# Mutating a nanobody against a Prevotellaceae pyrophosphokinase

The starting design was a nanobody that laid its CDR3 across a helical, arginine-rich face of the target, 2-amino-4-hydroxy-6-hydroxymethyldihydropteridine pyrophosphokinase from Prevotellaceae.

Target: MNMESKVILQKIRIKRMTHRIIIGIGSNFQPTENVRRAGALLTRLFHDCEWSPFVTTEPVGLHSDPFLNGLLRASTTLDEAEVNRLLKDAESRLGRTPTDKRNGKVVIDLDLMAFDGQRRHERNWLFPFQAQLLKALNDKPNNIIDII

Starting nanobody: DVQLVESGGGLVQAGGSLRVSCAASGRTSIISTMGWFRQAPGKEREFVAAIIWRSGSTYYADSVKGRFTISRDSAKNTVYLQMNSLKPEDTAVYYCAAEVGIDGEYSSDSDYYLYWGQGTQVTVSS

Predicted structure:
């Protein structure tokens, strides 16, 4: 194998190792600040970050505050299991607890919504706001998180 | 997950020296940057030093430049903070922290560090 062939094979291997992901971000407790803190971690964890706008949605159920929701599209060399582990670690770092969920309080939700074009959490994709966020992400992504 | 454990804190007289260590375990291959922060009573946590794991590049807060040295032992997944010419105002709990992700970057902002140790107390008596 000559030098030119090794360079071509290395470029193919690097391309195959890069994954495209979509992460759902939500919060109903101090949502502007907690989404900002999540954004700080996420932009360090993943490459080529592209952000949807963030929108306020009404809760499902009578005992929850409104959610601030958005999508992040990004690249990673990590496999799906490792991405999910990092997202759980980030939720924990940001102060998410099981007790809060029982009380309708969500400091932060970080969900892997798609991995290499394969959707996850398919019931969550059925919410109308998800289609709106995905359309906005595809039409006019932001390189910087903007949740004014 | 990644676990960070600090050691080497203690009591030292002003003008003295102390070295603190931070051993990383678990999924350490994802660590891009290791840093030290400190928090004195009644004050906010502040940046002290960082080392980019792959390149070995080091960065320091102005208040410790010339007195403190951060270094690493890649074989042991351990980072060190050598603290010389210690002053009473260096008294704090010293925390080890790790960034994951983009190589070649560091931050002095604690919000960018995913993993944290429990801290080690450094006390400098006058």
């Amino acid at each position: 194998m000559n030098m030119e062939s090794k360079v071509i094979l290395q470029k193919i291997r690097i391309k195959r190792m890069t994954h495209r992901i979509i992460i759902g971000i939500g919060s109903n407790f101090q949502p502007t600040e907690n989404v900002r803190r999540a954004g700080a971690l996420l932009t360090r964890l993943f490459h080529d970050c592209e952000w949807s706008p963030f929108v306020t949605t009404e809760p499902v159920g009578l005992h929850s505050d409104p959610f601030l929701n958005g999508l992040l599209r990004a690249s990673t060399t990590l496999d799906e299991a490792e991405v999910n582990r990092l997202l759980k670690d980030a939720e924990s770092r940001l102060g998410r607890t099981p007790t809060d969920k029982r009380n309708g309080k969500v400091v932060i939700d970080l969900d892997l919504m798609a991995f290499d074009g394969q959707r996850r959490h398919e019931r969550n994709w059925l919410f109308p706001f998800q289609a709106q966020l995905l359309k906005a992400l595809n039409d006019k992504p932001n390189n910087i998180i903007d949740i004014i | 997950d990644v676990q960070l454990v600090e050691s080497g804190g203690g009591l030292v007289q002003a003008g003295g020296s102390l070295r603190v260590s931070c051993a990383a375990s678990g999924r350490t291959s994802i660590i891009s940057t290791m840093g030290w922060f400190r928090q004195a009573p009644g004050k906010e946590r502040e940046f002290v030093a960082a080392i980019i794991w792959r390149s070995g590049s080091t960065y320091y807060a102005d208040s410790v430049k010339g007195r403190f040295t951060i270094s690493r032992d890649s074989a042991k997944n351990t980072v060190y903070l050598q603290m010389n010419s210690l002053k009473p105002e260096d008294t704090a709990v010293y925390y080890c922290a790790a960034e994951v992700g983009i190589d070649g970057e560091y931050s002095s902002d604690s919000d960018y560090y995913l993993y944290w140790g429990q801290g080690t107390q450094v006390t400098v008596s006058s």

The binder's Val100 and Leu114 covered hydrophobic patches, while its Glu99, Glu105 and Asp111 formed salt bridges with target arginines. Numbering runs sequentially along each chain, without an antibody scheme.

All structures and effects came from computational prediction, and none was measured. Each variant was built on and compared with the reference, the best design up to that point.

## Isoleucine 102 to glutamate, glutamate 105 to arginine

The binder's Ile102 packed against target His47 and shared a backbone hydrogen bond with Arg44, which also formed a salt bridge with binder Glu105. Together, the mutations badly hurt predicted binding, leaving no reliable pose. Losing both the packing and the bridge may have been too much in this background.

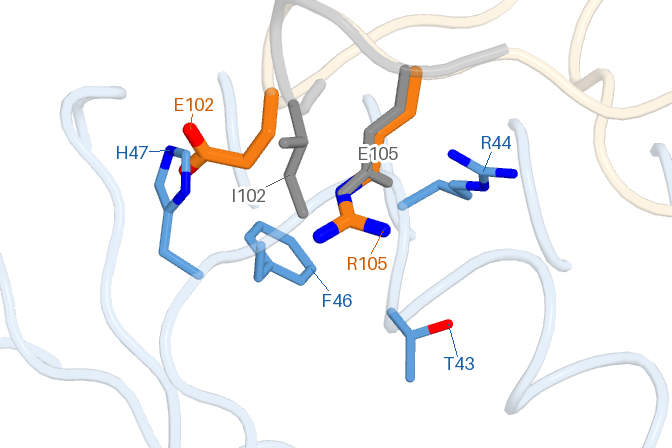
Isoleucine 102 to glutamate and glutamate 105 to arginine are overlaid on the reference pose, with old side chains gray, new ones orange, and target residues including Arg44 and His47 blue. In every panel, a dashed line is a polar contact in that particular model; the text counts only contacts that most of the models share.

## Tyrosine 113 to threonine

The binder's Tyr113 hydrogen-bonded through its backbone to target Arg93. The predicted outcome was a large loss, with no dependable placement. Threonine offers the same backbone atoms, so the ring may have supported the loop's shape.

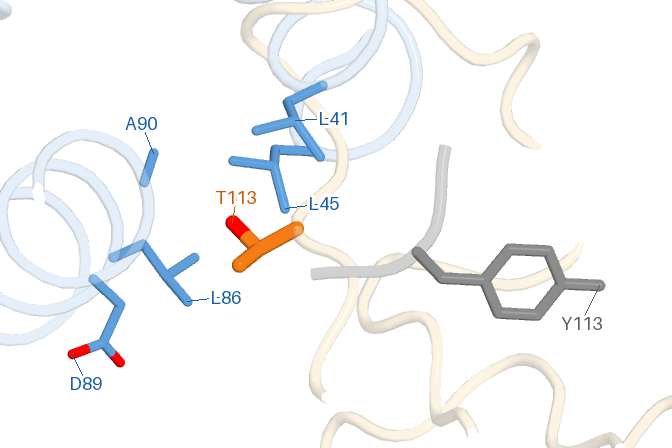
Tyrosine 113 to threonine is overlaid on the reference pose near target Leu41, Leu45 and Leu86.

## Glutamate 105 to arginine, tyrosine 112 to valine

The binder's Glu105 paired with target Arg44, and its Tyr112 packed against Ala40 and Arg44. The modelled interaction was strengthened, and this became the reference.

Val112 kept both packing partners. Arg105 lay against target Arg44 despite their like charges and hydrogen-bonded to the Thr43 backbone. Elsewhere, binder Asp1 and Arg27 gained contacts with target Asp89 and Glu82, respectively. The smaller valine may have let the loop settle, though this comparison could not separate the mutations.

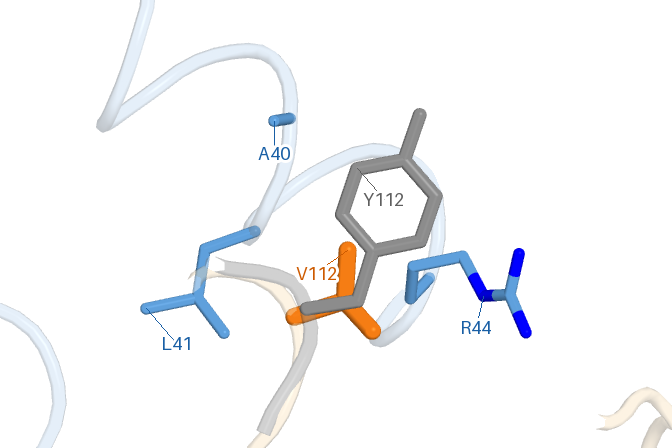
Tyrosine 112 to valine is shown with target Ala40, Leu41 and Arg44.

## Arginine 27 to asparagine, glutamate 99 to glutamine, tyrosine 106 to leucine, leucine 114 to valine

The binder's Arg27 and Glu99 formed salt bridges with target Glu82 and Arg44, respectively. Its Tyr106 grazed Arg44, and its Leu114 nestled among Leu41, Asp89, Ala90 and Arg93. Binding was expected to be much weaker, and no clear pose emerged. Shortening the well-packed leucine was one plausible cause among four.

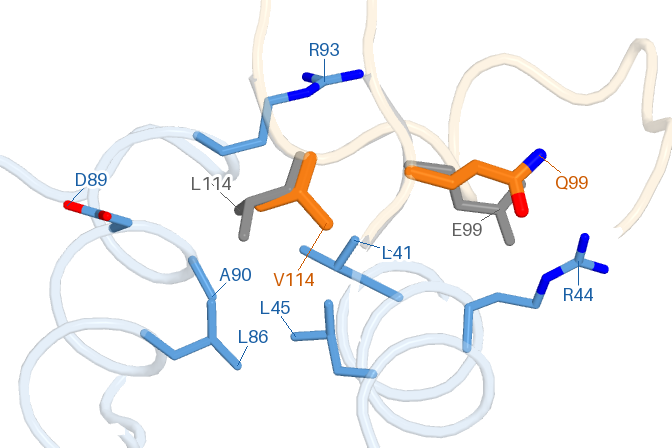
Leucine 114 to valine and glutamate 99 to glutamine are overlaid on the reference pose near target Leu41, Arg44 and Arg93.

## Tyrosine 106 to arginine, tyrosine 115 to lysine

The binder's Tyr106 brushed target Arg44, while its Tyr115 packed against and hydrogen-bonded to Asp89. This variant was a drop, predicted to bind far worse and lacking a trustworthy pose. Two extra positive charges may have suited this arginine-rich face poorly.

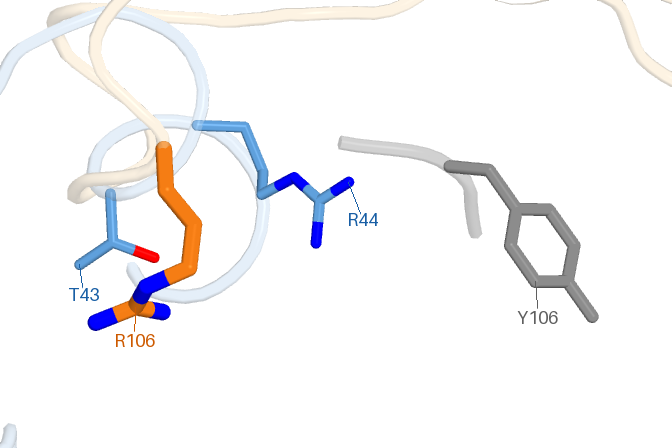
Tyrosine 106 to arginine is overlaid on the reference pose near target Thr43 and Arg44.

## Glutamate 99 to aspartate, isoleucine 102 to threonine, aspartate 103 to glycine, valine 112 to tyrosine

The binder's Glu99 paired with target Arg44, its Ile102 touched His47, and its Val112 rested on Ala40 and Arg44. Binder Asp103 had no lasting contact. The mutations sharply hurt predicted binding and left the placement uncertain. A shorter acid, a more flexible loop or the restored ring could each have contributed.

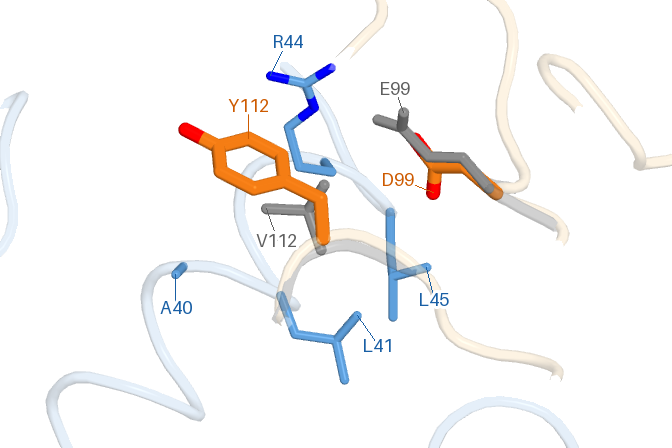
Valine 112 to tyrosine and glutamate 99 to aspartate are overlaid on the reference pose near target Ala40 and Arg44.

## Isoleucine 102 to glutamate

The binder's Ile102 packed against target His47. The predicted outcome was a gain, and the mutation was carried forward.

Glu102 hydrogen-bonded to target His47, Thr76 and Thr77, including the Thr77 backbone. A carboxylate likely suited this polar edge because it accepts hydrogen bonds that isoleucine's side chain cannot. The new reference differed from the first variant only in having valine at 112, so that residue mattered in this background.

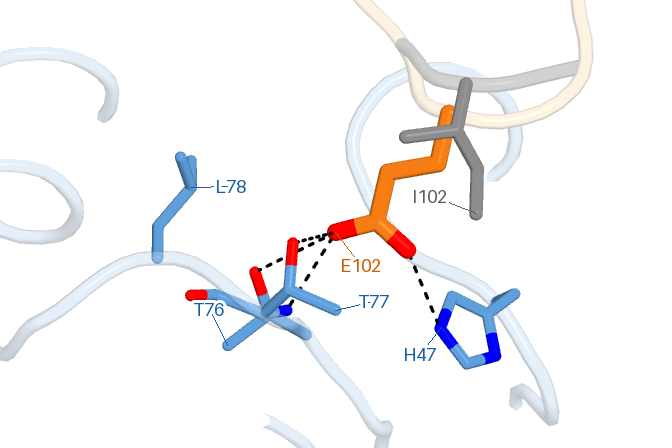
Isoleucine 102 to glutamate is shown with target His47, Thr76 and Thr77.

## Arginine 105 to tyrosine

The binder's Arg105 now made a backbone hydrogen bond with target Arg44, close to its positive charge. With tyrosine, the modelled interaction was weakened, so arginine stayed. The bond survived and the like-charge pairing disappeared, leaving the loss unexplained by contacts.

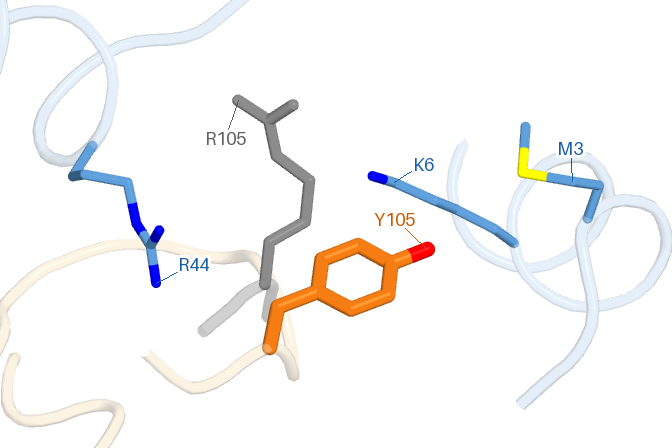
Arginine 105 to tyrosine is shown with target Met3, Lys6 and Arg44.

## Serine 110 to glutamate

The binder's Ser110 hydrogen-bonded through its backbone to target Arg93. Binding was expected to be neither stronger nor weaker, and the reference stood. Glu110 kept that bond without adding a salt bridge, which probably explains the tolerance.

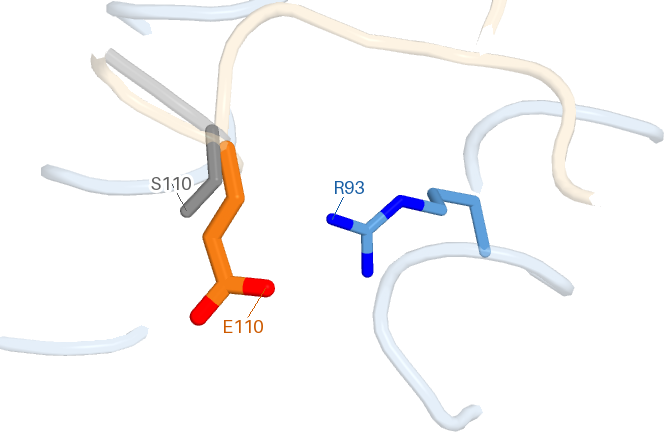
Serine 110 to glutamate is shown with target Arg93.

## Serine 107 to phenylalanine

The binder's Ser107 only skimmed target Arg44. This variant was a drop, with far worse predicted binding and no reliable pose. So light a contact explains little, but the bulky ring may have disturbed the loop.

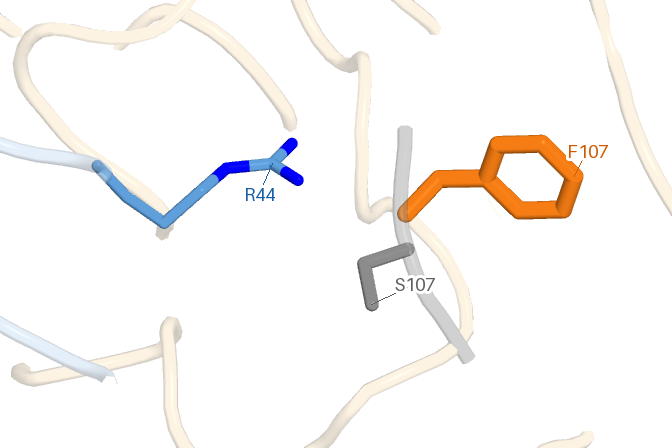
Serine 107 to phenylalanine is overlaid on the reference pose near target Arg44.

## Arginine 54 to leucine

The binder's Arg54, in CDR2, had no consistent target contact. The mutation neither helped nor hurt predicted binding and was not kept. Leu54 packed against target Val7, apparently too peripheral a contact to matter.

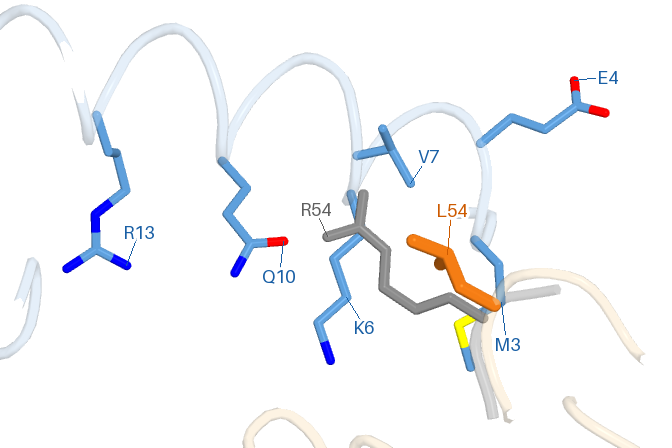
Arginine 54 to leucine is shown with target Lys6, Val7 and Gln10.

## Isoleucine 52 to valine, valine 100 to alanine, glutamate 102 to threonine, valine 112 to tyrosine

The binder's Ile52 made no regular contact. Its Val100 covered target Leu45 and Leu86, its Glu102 bonded to His47, Thr76 and Thr77, and its Val112 touched Ala40 and Arg44. The predicted outcome was a large loss, without a credible pose. Three contact points changed together, so the cause remained unclear.

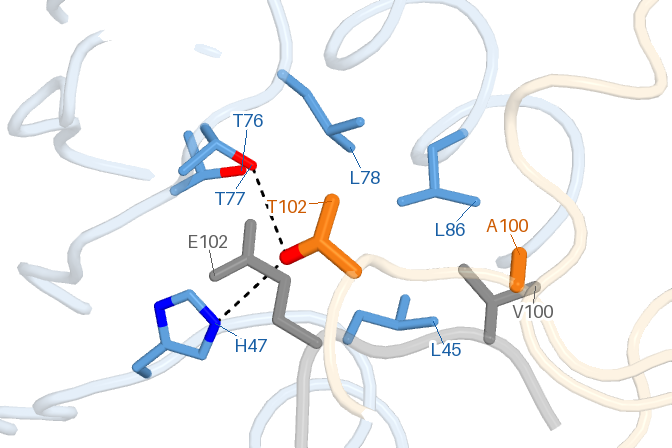
Glutamate 102 to threonine and valine 100 to alanine are shown with target Leu45, His47, Thr77 and Leu86.

## Isoleucine 30 to leucine, glutamate 99 to glutamine

The binder's Ile30 grazed target Leu86, and its Glu99 formed a salt bridge with Arg44. The modelled interaction was preserved, and the reference stayed. Leu30 brushed target Leu78 and Leu86, while Gln99 hydrogen-bonded to Arg44, suggesting that a neutral side chain of the same reach could substitute.

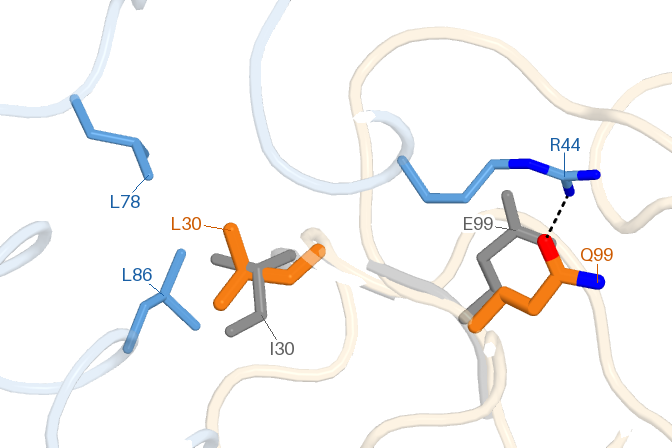
Isoleucine 30 to leucine and glutamate 99 to glutamine are shown with target Arg44, Leu78 and Leu86.

## Isoleucine 30 to leucine, threonine 33 to serine, arginine 54 to serine, serine 110 to glutamate

The binder's Ile30 skimmed target Leu86 and its Ser110 backbone bonded to Arg93, while its Thr33 and Arg54 lacked stable contacts. Binding was expected to be stronger, and all four mutations entered the reference.

Leu30 also brushed target Leu78, Glu110 kept the backbone bond, and binder Glu99 gained packing against Arg44. Neither new serine engaged the target. A less positive binder may have helped, but the contacts singled out no cause.

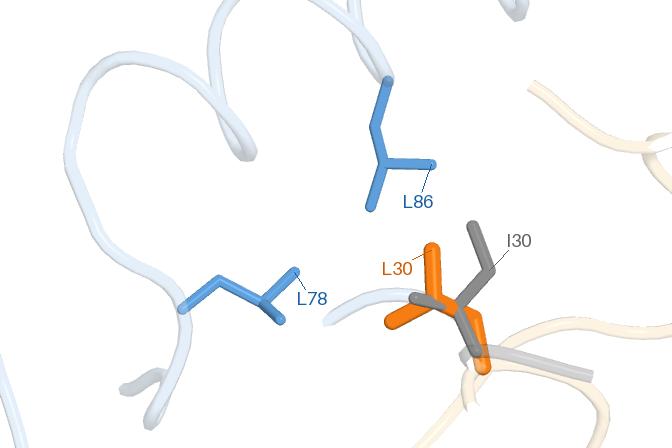
Isoleucine 30 to leucine is shown with target Leu78 and Leu86.

## Valine 100 to alanine, valine 112 to phenylalanine

The binder's Val100 packed against target Leu45 and Leu86, and its Val112 against Ala40 and Arg44. This variant was a drop, predicted to bind far worse.

Ala100 made only glancing contacts, while Phe112 additionally reached target Leu41. Binder Asp111 lost its bridge to target Arg36, and binder Glu99 and Trp116 lost packing. Shrinking one side chain while enlarging the other may have shifted the loop.

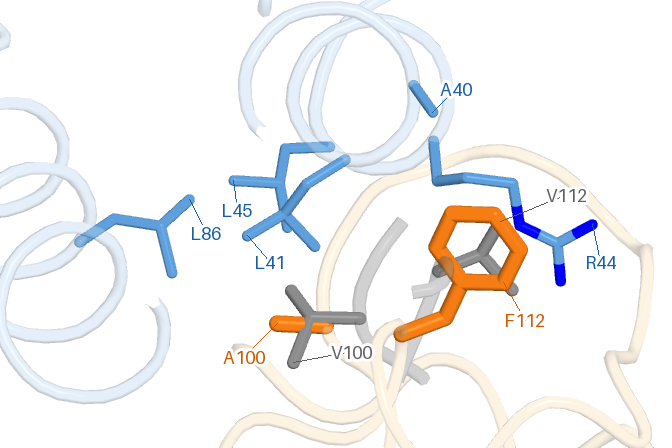
Valine 112 to phenylalanine and valine 100 to alanine are shown with target Ala40, Leu41, Leu45 and Leu86.

## Glutamate 99 to serine, valine 100 to threonine, glutamate 102 to serine, tyrosine 106 to phenylalanine

The binder's Glu99 paired with target Arg44, its Val100 covered Leu45 and Leu86, its Glu102 bonded to His47 and Thr77, and its Tyr106 grazed Arg44. The mutations severely hurt predicted binding, and no convincing pose remained. The serines probably lacked reach, and threonine may have been too polar for the leucines.

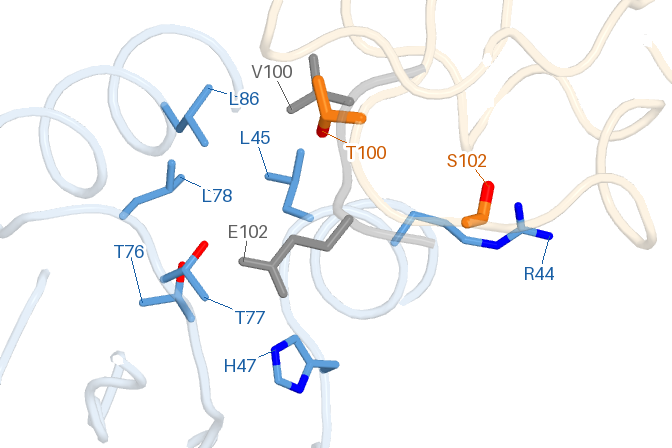
Glutamate 102 to serine and valine 100 to threonine are overlaid on the reference pose near target Leu45, His47, Thr77 and Leu86.

## Serine 54 to glycine, serine 107 to glutamate, aspartate 111 to serine, tyrosine 113 to aspartate

The binder's Ser54 had no steady partner, and its Ser107 brushed target Arg44. Its Asp111 formed salt bridges with Arg36 and Arg37, and its Tyr113 backbone bonded to Arg93. The predicted outcome was a large loss, with the placement unresolved. Removing the bridging acid or the Tyr113 ring could each have been responsible.

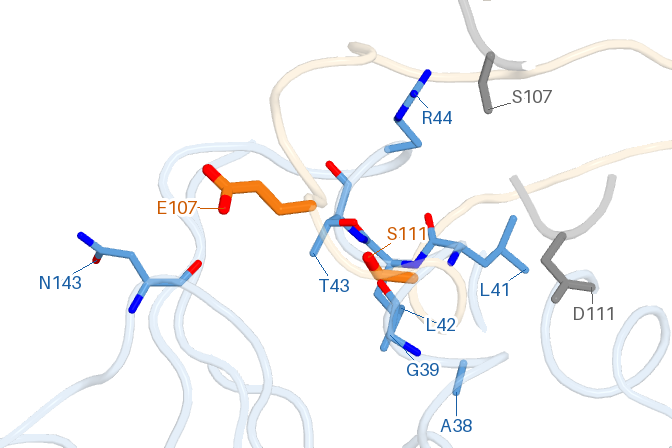
Aspartate 111 to serine and serine 107 to glutamate are overlaid on the reference pose near target Leu41, Thr43 and Arg44.

## The best design and what the target favors

The best design carried Leu30, Ser33, Ser54, Glu102, Arg105, Glu110 and Val112. It was predicted to bind far better than the start, with a confidently modelled interface.

Final nanobody: DVQLVESGGGLVQAGGSLRVSCAASGRTSLISSMGWFRQAPGKEREFVAAIIWSSGSTYYADSVKGRFTISRDSAKNTVYLQMNSLKPEDTAVYYCAAEVGEDGRYSSDEDVYLYWGQGTQVTVSS

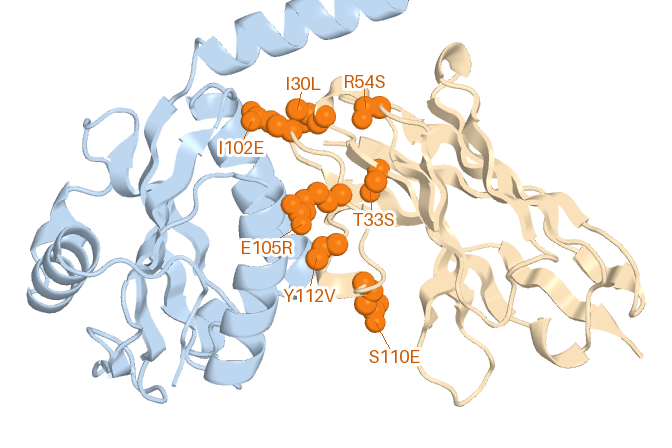
The final complex is shown with the target pale blue, the binder pale orange and the mutated side chains as orange spheres.

The predictions favor a CDR3 with closely fitted hydrophobic side chains: Val100 on target Leu45 and Leu86, Val112 on Ala40 and Arg44, and Leu114 between Leu41 and Ala90. Around these, they favor polar partners: glutamate or possibly glutamine at 99 for target Arg44, Glu102 for His47 and Thr77, Asp111 for Arg36 and Arg37, and Tyr115 for Asp89. Arg105 and Tyr113 were also preferred, while binder positions 54 and 110 tolerated change.

The clearest mutations to avoid were threonine at 113, phenylalanine at 107 and, less severely, tyrosine at 105. The predictions also argue against restoring a ring at 112 or shrinking positions 100 and 114, though those changes came bundled with others.